# Side-chain changes in a nanobody designed against a MafI family immunity protein

A helical glutamate, its charged side chain next to a phenylalanine, marks this site on the target, a MafI family immunity protein from Bacteroidota. Every structure and binding outcome described here is computed, not measured.

Target sequence: MKLKSIFGNTLKNEIRDLSENILNDQWKSRIESTEIDSAGIMDCEEIISEFLEQNEFGCAFEHLTYVISETETNLTSEQANRIKQLNKKLNS

Starting nanobody (VHH): QLQLVESGGGLVQAGGSMRLSCAASGSIIGKLMGWHRQAPGKQRELVAAILQGIIIYDDSVKGRFTISRDNTKNTVYLQMNSLKVEDTAVYYCARGRGLLMTNLYWGQGTQVTVSS

Predicted starting complex, target first:
């Protein structure tokens, strides 16, 4: 199904791009300096990428929002809106 | 282990208001918190969630319900206005892992009954 493949790639790219936008180099530097040792935080980029490569978009999104919550990452209004829109798409 | 204790439920007339409270045994600052409800014979469903500046409401409660928190009391609230009979349910406070609400901790629930 060519259309489903196109939608799948778009959703994968949306999650990847938003993850990289939120979990950027400044974020990584902050987390490294805070001594946070919760599971799945220091390796979050690898975890999210692995889920996306397996087309587990819900799992990838869940991990992204877990990381945001666990590390108390502040979001811009645009980032928060993108999270809301992805949540809507993934909850059907 | 984080413990969550709901309170504030009871009987209320349709059109009325009620505020639920969820007291947490530890800090909830910046954590994903939410309210779910389970009506008789139905599956537990998300009502509202809060994560940082993100607030999500189920469409059936938008404009009527407001989720909030008081970090100094480690407490999450659900203000319910313009209550309808279909809002009758057991309401559960939850600490979620992520916004798809794979929840880590649940409270015991508080009954809300809306009479016509």
């Amino acid at each position: 199904m060519k259309l489903k493949s196109i939608f799948g790639n778009t959703l994968k790219n949306e999650i990847r791009d938003l993850s990289e936008n939120i979990l950027n180099d400044q974020w990584k530097s902050r987390i490294e300096s805070t001594e946070i040792d919760s599971a799945g935080i220091m390796d979050c980029e690898e975890i999210i990428s692995e889920f996306l490569e397996q087309n587990e978009f819900g799992c990838a999104f869940e991990h992204l929002t877990y990381v945001i919550s666990e590390t108390e990452t502040n979001l811009t209004s645009e980032q928060a809106n993108r999270i809301k829109q992805l949540n809507k798409k993934l909850n059907s | 282990q984080l413990q969550l204790v709901e309170s504030g439920g009871g009987l209320v007339q349709a059109g009325g208001s009620m505020r639920l409270s969820c007291a947490a045994s530890g800090s909830i600052i910046g954590k994903l918190m939410g309210w779910h409800r389970q009506a008789p014979g139905k599956q537990r469903e998300l009502v509202a969630a809060i994560l940082q500046g993100i607030i999500i409401y189920d469409d059936s409660v938008k404009g009527r319900f407001t989720i909030s928190r008081d970090n100094t009391k480690n407490t999450v609230y659900l203000q319910m206005n313009s209550l309808k009979v279909e809002d009758t349910a057991v309401y559960y406070c939850a600490r979620g892992r992520g916004l798809l609400m794979t929840n880590l901790y649940w409270g015991q629930g508080t009954q809300v009954t809306v009479s016509s």

Numbering runs sequentially along each chain and follows no antibody scheme. In the starting design, which is the first lead, CDR3 lies along the target helix from G58 to E70. CDR1 meets target S69, and CDR2 reaches across to L75, A80 and I83.

## 1. K to Y at position 31

Binder K31, in CDR1, grazes target S69, E70 and E72. Tyrosine here is predicted to be strongly unfavorable. The candidate has no reliable bound position, perhaps because a rigid ring suits this acidic patch less than a flexible, positive lysine.

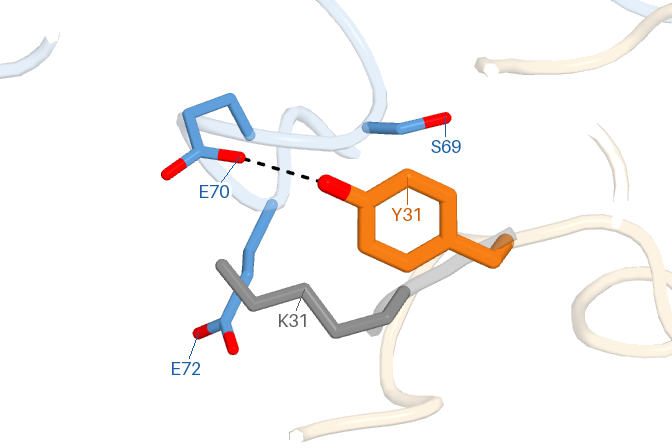
K to Y at position 31, with the old side chain gray, the new one orange, and target S69, E70 and E72 blue. Here and below, any dashes link polar atoms that lie close in one sampled model; some don't hold up in repeat predictions, and the text doesn't count them.

## 2. L to N at position 99

In CDR3, L99 rests against target F61 and T65 and makes a backbone hydrogen bond to T65. With asparagine, predicted binding falls far below the current lead's. No dependable complex emerges, which suggests that a polar amide cannot replace leucine against the aromatic ring.

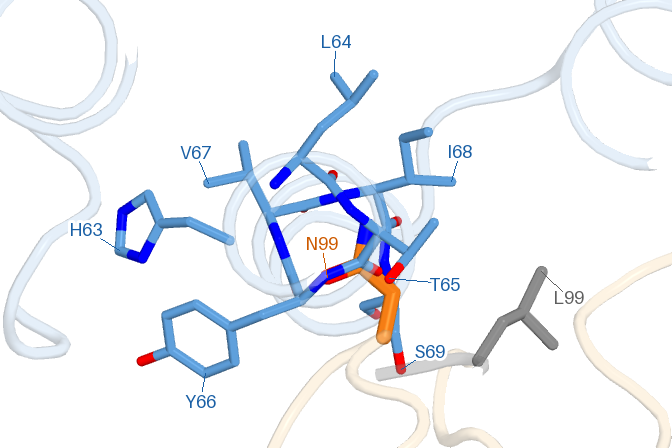
L to N at position 99, overlaid on the earlier pose, with target T65, Y66 and their neighbors.

## 3. L to D at position 100

Binder L100 covers target G58, F61 and E62, and its backbone hydrogen-bonds to E62. The aspartate candidate is expected to bind much more loosely than the current lead. Its placement is uncertain, plausibly because it trades hydrophobic packing for a negative charge beside a glutamate.

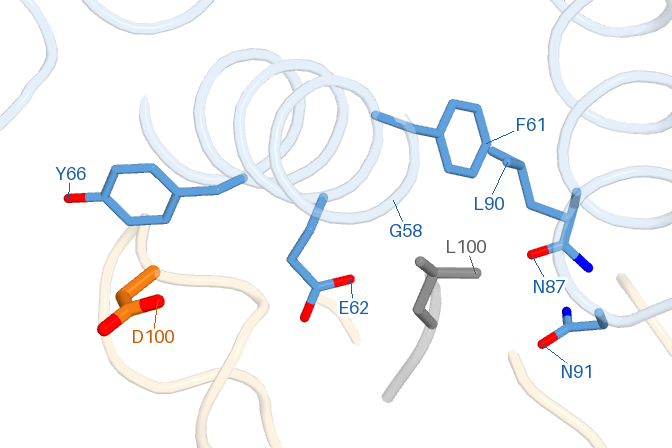
L to D at position 100, overlaid on the earlier pose, near target G58, F61 and E62.

## 4. G to H at position 30

G30 in CDR1 sits just within reach of target S69 and E72. If histidine is introduced, predicted binding stays about the same, and the change is not kept. H30 lies against target E72 and hydrogen-bonds to N74, while binder Q52 and R97 gain hydrogen bonds to the target backbone at L75 and Y66, respectively. The contacts do not explain the lack of improvement.

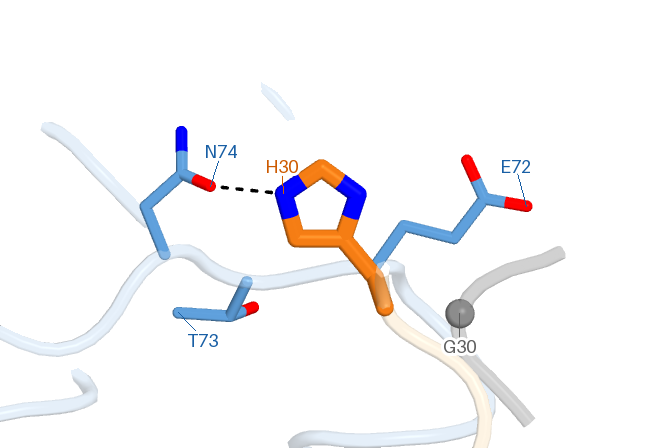
G to H at position 30, with target E72, T73 and N74.

## 5. I to R at position 54

I54 in CDR2 sits on a hydrophobic patch formed by target L75, A80 and I83. The computed result for arginine is much poorer binding. The model settles on no clear arrangement, probably because a long, charged side chain is costly to bury there.

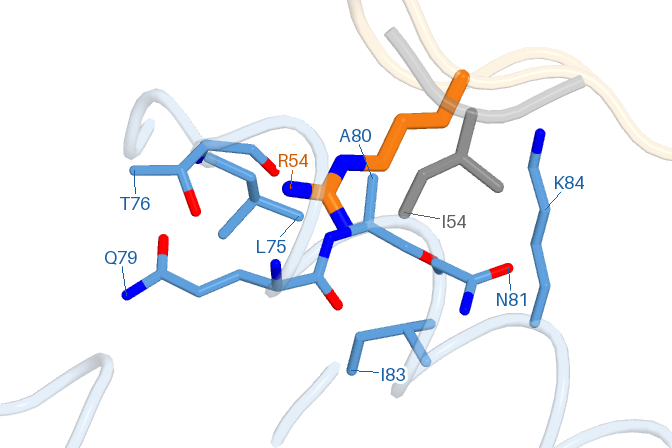
I to R at position 54, overlaid on the earlier pose, near target L75, A80, I83 and K84.

## 6. K to A at position 31

Alanine truncates the binder lysine that skims target S69, E70 and E72. With this change, the modelled association deteriorates. No trustworthy pose remains. Since both alanine and tyrosine lose ground, bulk alone is an unlikely explanation, and a flexible polar group may matter.

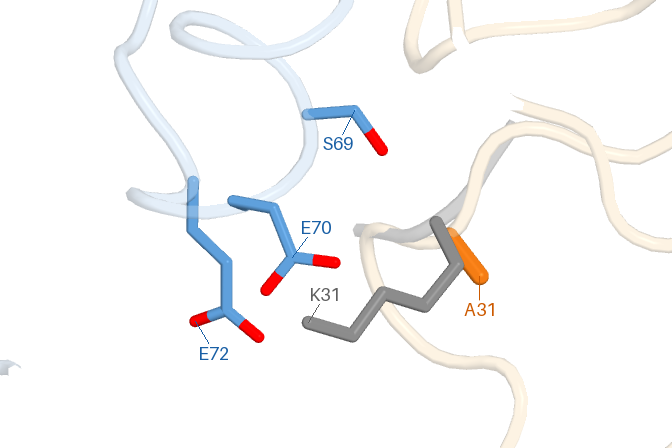
K to A at position 31, with target S69, E70 and E72.

## 7. G to I at position 98

G98 in CDR3 makes only glancing contact with target E62, T65 and Y66. Isoleucine is predicted to be unfavorable. The binder cannot be placed with confidence; a branched side chain may crowd the helix or prevent a backbone turn that glycine allows.

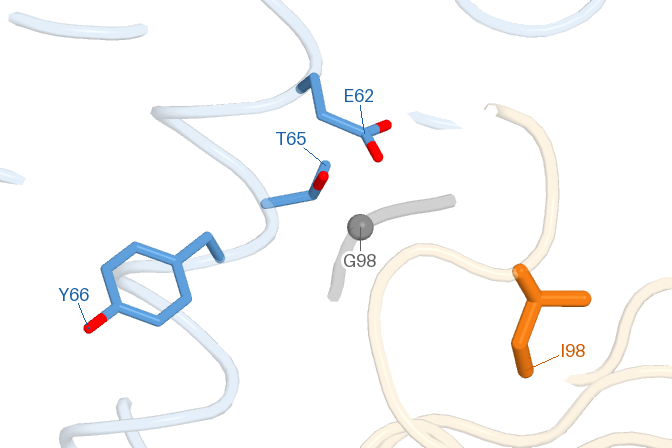
G to I at position 98, overlaid on the earlier pose, with target E62, T65 and Y66.

## 8. I to V at position 54

Valine removes one carbon from binder I54, which contacts target L75, A80 and I83. Predicted binding rises, and this candidate becomes the current lead. V54 keeps A80 and I83 and exchanges L75 for K84, while binder I56 now meets target N87. Unlike arginine, valine preserves the hydrophobic character, and its smaller size may let CDR2 settle better.

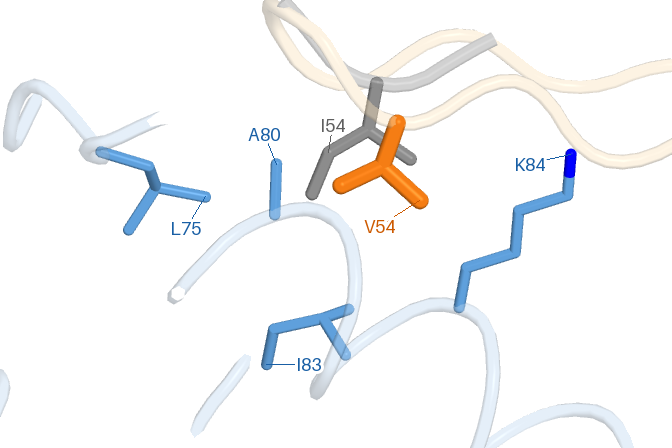
I to V at position 54, with target L75, A80, I83 and K84.

## 9. L to G at position 100

In the current lead, L100 lies against target G58 and E62 and retains its backbone hydrogen bond to E62. The glycine candidate is expected to bind far more weakly. Its bound geometry is unresolved. Glycine adds no charge, so loss of leucine's packing is a likely factor shared with the aspartate candidate.

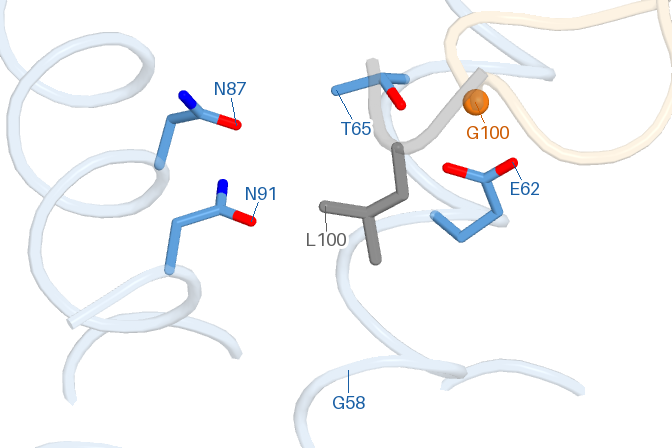
L to G at position 100, overlaid on the earlier pose, near target G58, E62 and T65.

## 10. L to V at position 32

L32 in CDR1 hydrogen-bonds through its backbone to target S69. If valine replaces it, predicted binding improves greatly, and the change joins V54 in the current lead. V32 only brushes S69, which now bonds to the backbone of binder G30, and a salt bridge between binder K31 and target E72 is lost. These contacts hardly account for so large a gain; the shorter, branched residue may favor a better loop shape.

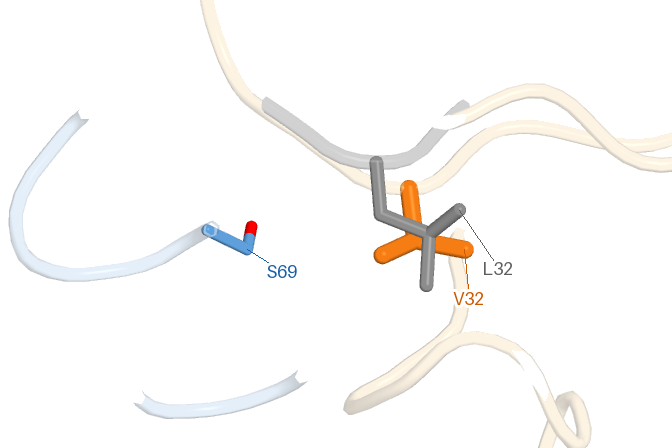
L to V at position 32, with target S69.

## 11. G to Q at position 53

G53 in CDR2 has no consistent contact with the target. The prediction for glutamine is improved binding, so it is carried forward with V32 and V54. Q53 hydrogen-bonds to the backbone of target L75 and leans on A80. Its length and amide tip probably let it use a surface that glycine cannot reach.

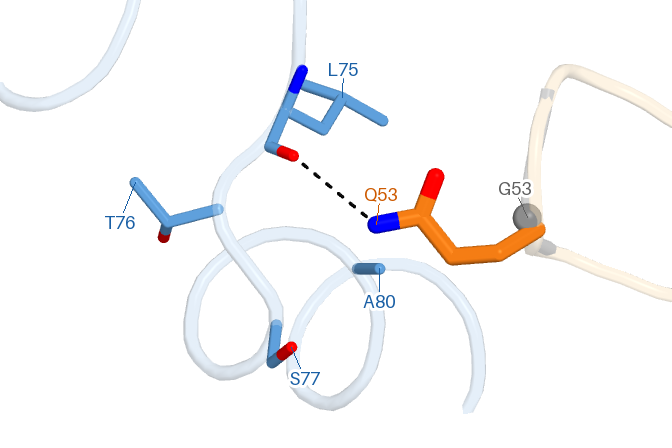
G to Q at position 53, with target L75, T76, S77 and A80.

## 12. K to N at position 31

In the current lead, K31 again forms a salt bridge with target E72. With asparagine, the modelled association seems to hold, and the lead keeps lysine. N31 merely grazes target S69. Binder I56 gains contact with target K84, while binder V32 loses a backbone hydrogen bond to S69 that the lead makes. The salt bridge thus appears dispensable; given the tyrosine and alanine results, a polar, non-aromatic side chain may be what counts.

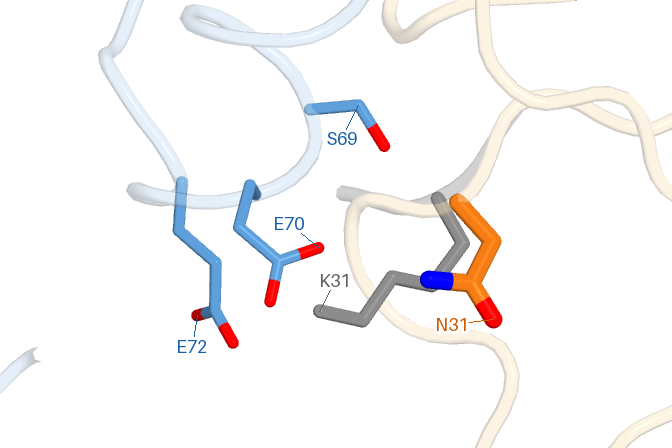
K to N at position 31, with target S69, E70 and E72.

## 13. Q to S at position 52

Q52 in CDR2 hydrogen-bonds to the target backbone at T73 and L75 and lies along N74 and L75. Serine is predicted to be highly unfavorable. S52 makes no lasting contact, and is probably too short to reach this loop. Backbone bonds from binder V32 to target S69 and from binder G98 to target E62 also disappear, although binder I56 picks up target K84.

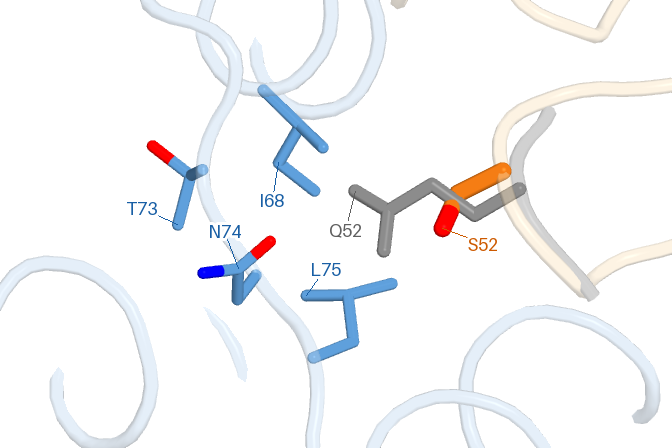
Q to S at position 52, with target I68, T73, N74 and L75.

## 14. L to N at position 51

L51 in CDR2 nestles against target T65, I68 and S69. Asparagine sends predicted binding far below the current lead's. No convincing complex results. As at position 99, an amide seems a poor substitute for leucine on this partly nonpolar helix face.

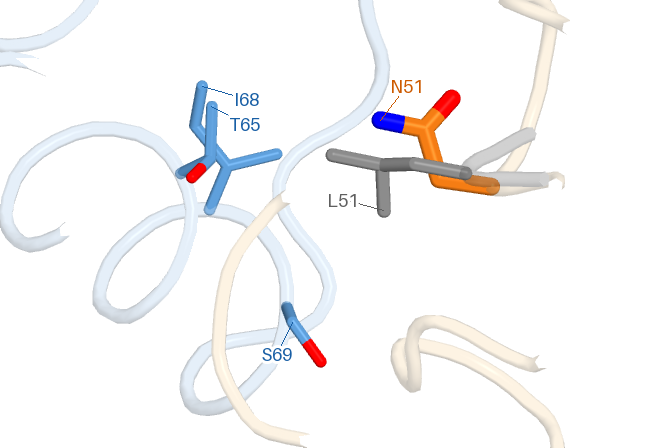
L to N at position 51, overlaid on the earlier pose, with target T65, I68 and S69.

## 15. G to K at position 98

Binder G98 now makes a backbone hydrogen bond to target E62. The lysine candidate is expected to bind much less tightly than the current lead. It finds no reliable pose, despite offering a charge opposite to that of E62. Together with the isoleucine result, this suggests a need for glycine's small size or backbone freedom.

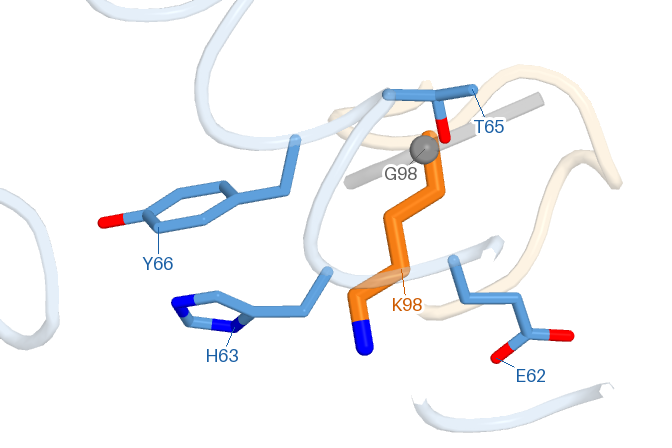
G to K at position 98, with target E62, H63, T65 and Y66.

## 16. I to W at position 55

I55 in CDR2 has marginal contact with target K84. If tryptophan is introduced, predicted binding weakens. W55 remains equally peripheral. Binder I56 gains contact with K84, but binder V32 loses its bond to target S69, and binder Q52 its packing against target N74. Binder K62 also comes near the like-charged target K88. The large ring may therefore act indirectly, by shifting the binder.

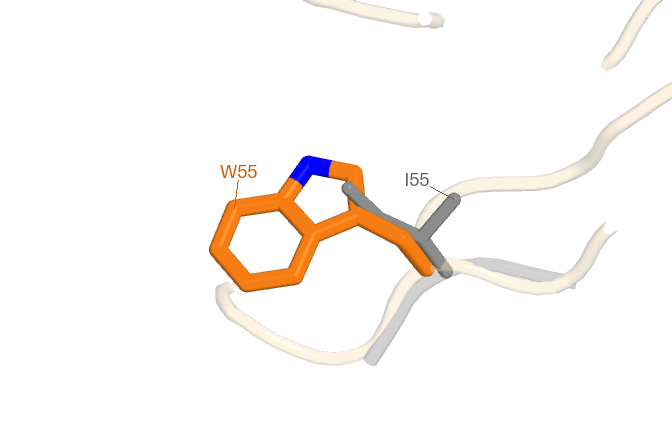
I to W at position 55, with no target residue close enough to be drawn.

## 17. R to H at position 95

R95 in CDR3 forms a salt bridge with target E70. The computed result for histidine is poorer binding, so arginine stays. H95 has no persistent target contact, presumably because it is shorter and mostly uncharged at neutral pH.

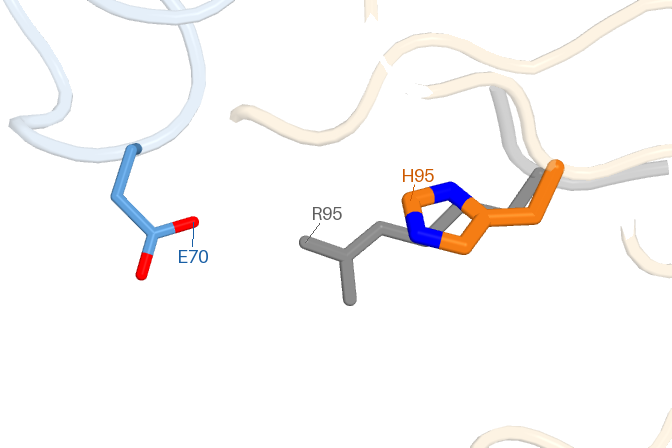
R to H at position 95, with target E70.

## The final design and what the target favors

The best design carries three changes: L to V at position 32, G to Q at position 53 and I to V at position 54. It is predicted to bind far better than the starting design, and its interface is modelled with confidence.

Final sequence: QLQLVESGGGLVQAGGSMRLSCAASGSIIGKVMGWHRQAPGKQRELVAAILQQVIIYDDSVKGRFTISRDNTKNTVYLQMNSLKVEDTAVYYCARGRGLLMTNLYWGQGTQVTVSS

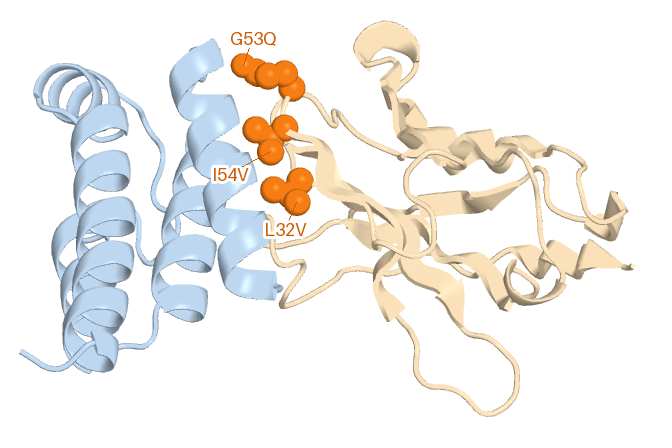
The whole final complex, with the target pale blue, the binder pale orange, and side chains that differ from the start as orange spheres.

Along the target helix, the predictions favor leucine's hydrophobic packing at binder positions 51, 99 and 100, glycine at 98, and arginine at 95 opposite target E70. Target E62 is held by hydrogen bonds from the CDR3 backbone and binder T102. In CDR2, they favor long polar glutamines at 52 and 53 to reach the target's loop backbone, and compact valine at 54 against target A80 and I83. In CDR1, valine is preferred at 32, and either lysine or asparagine serves at 31.

The predictions argue against putting polar or charged residues on the hydrophobic contacts, shortening the side chains at 52, 95 or 100, placing alanine or tyrosine at 31, and adding bulk at 55 or 98.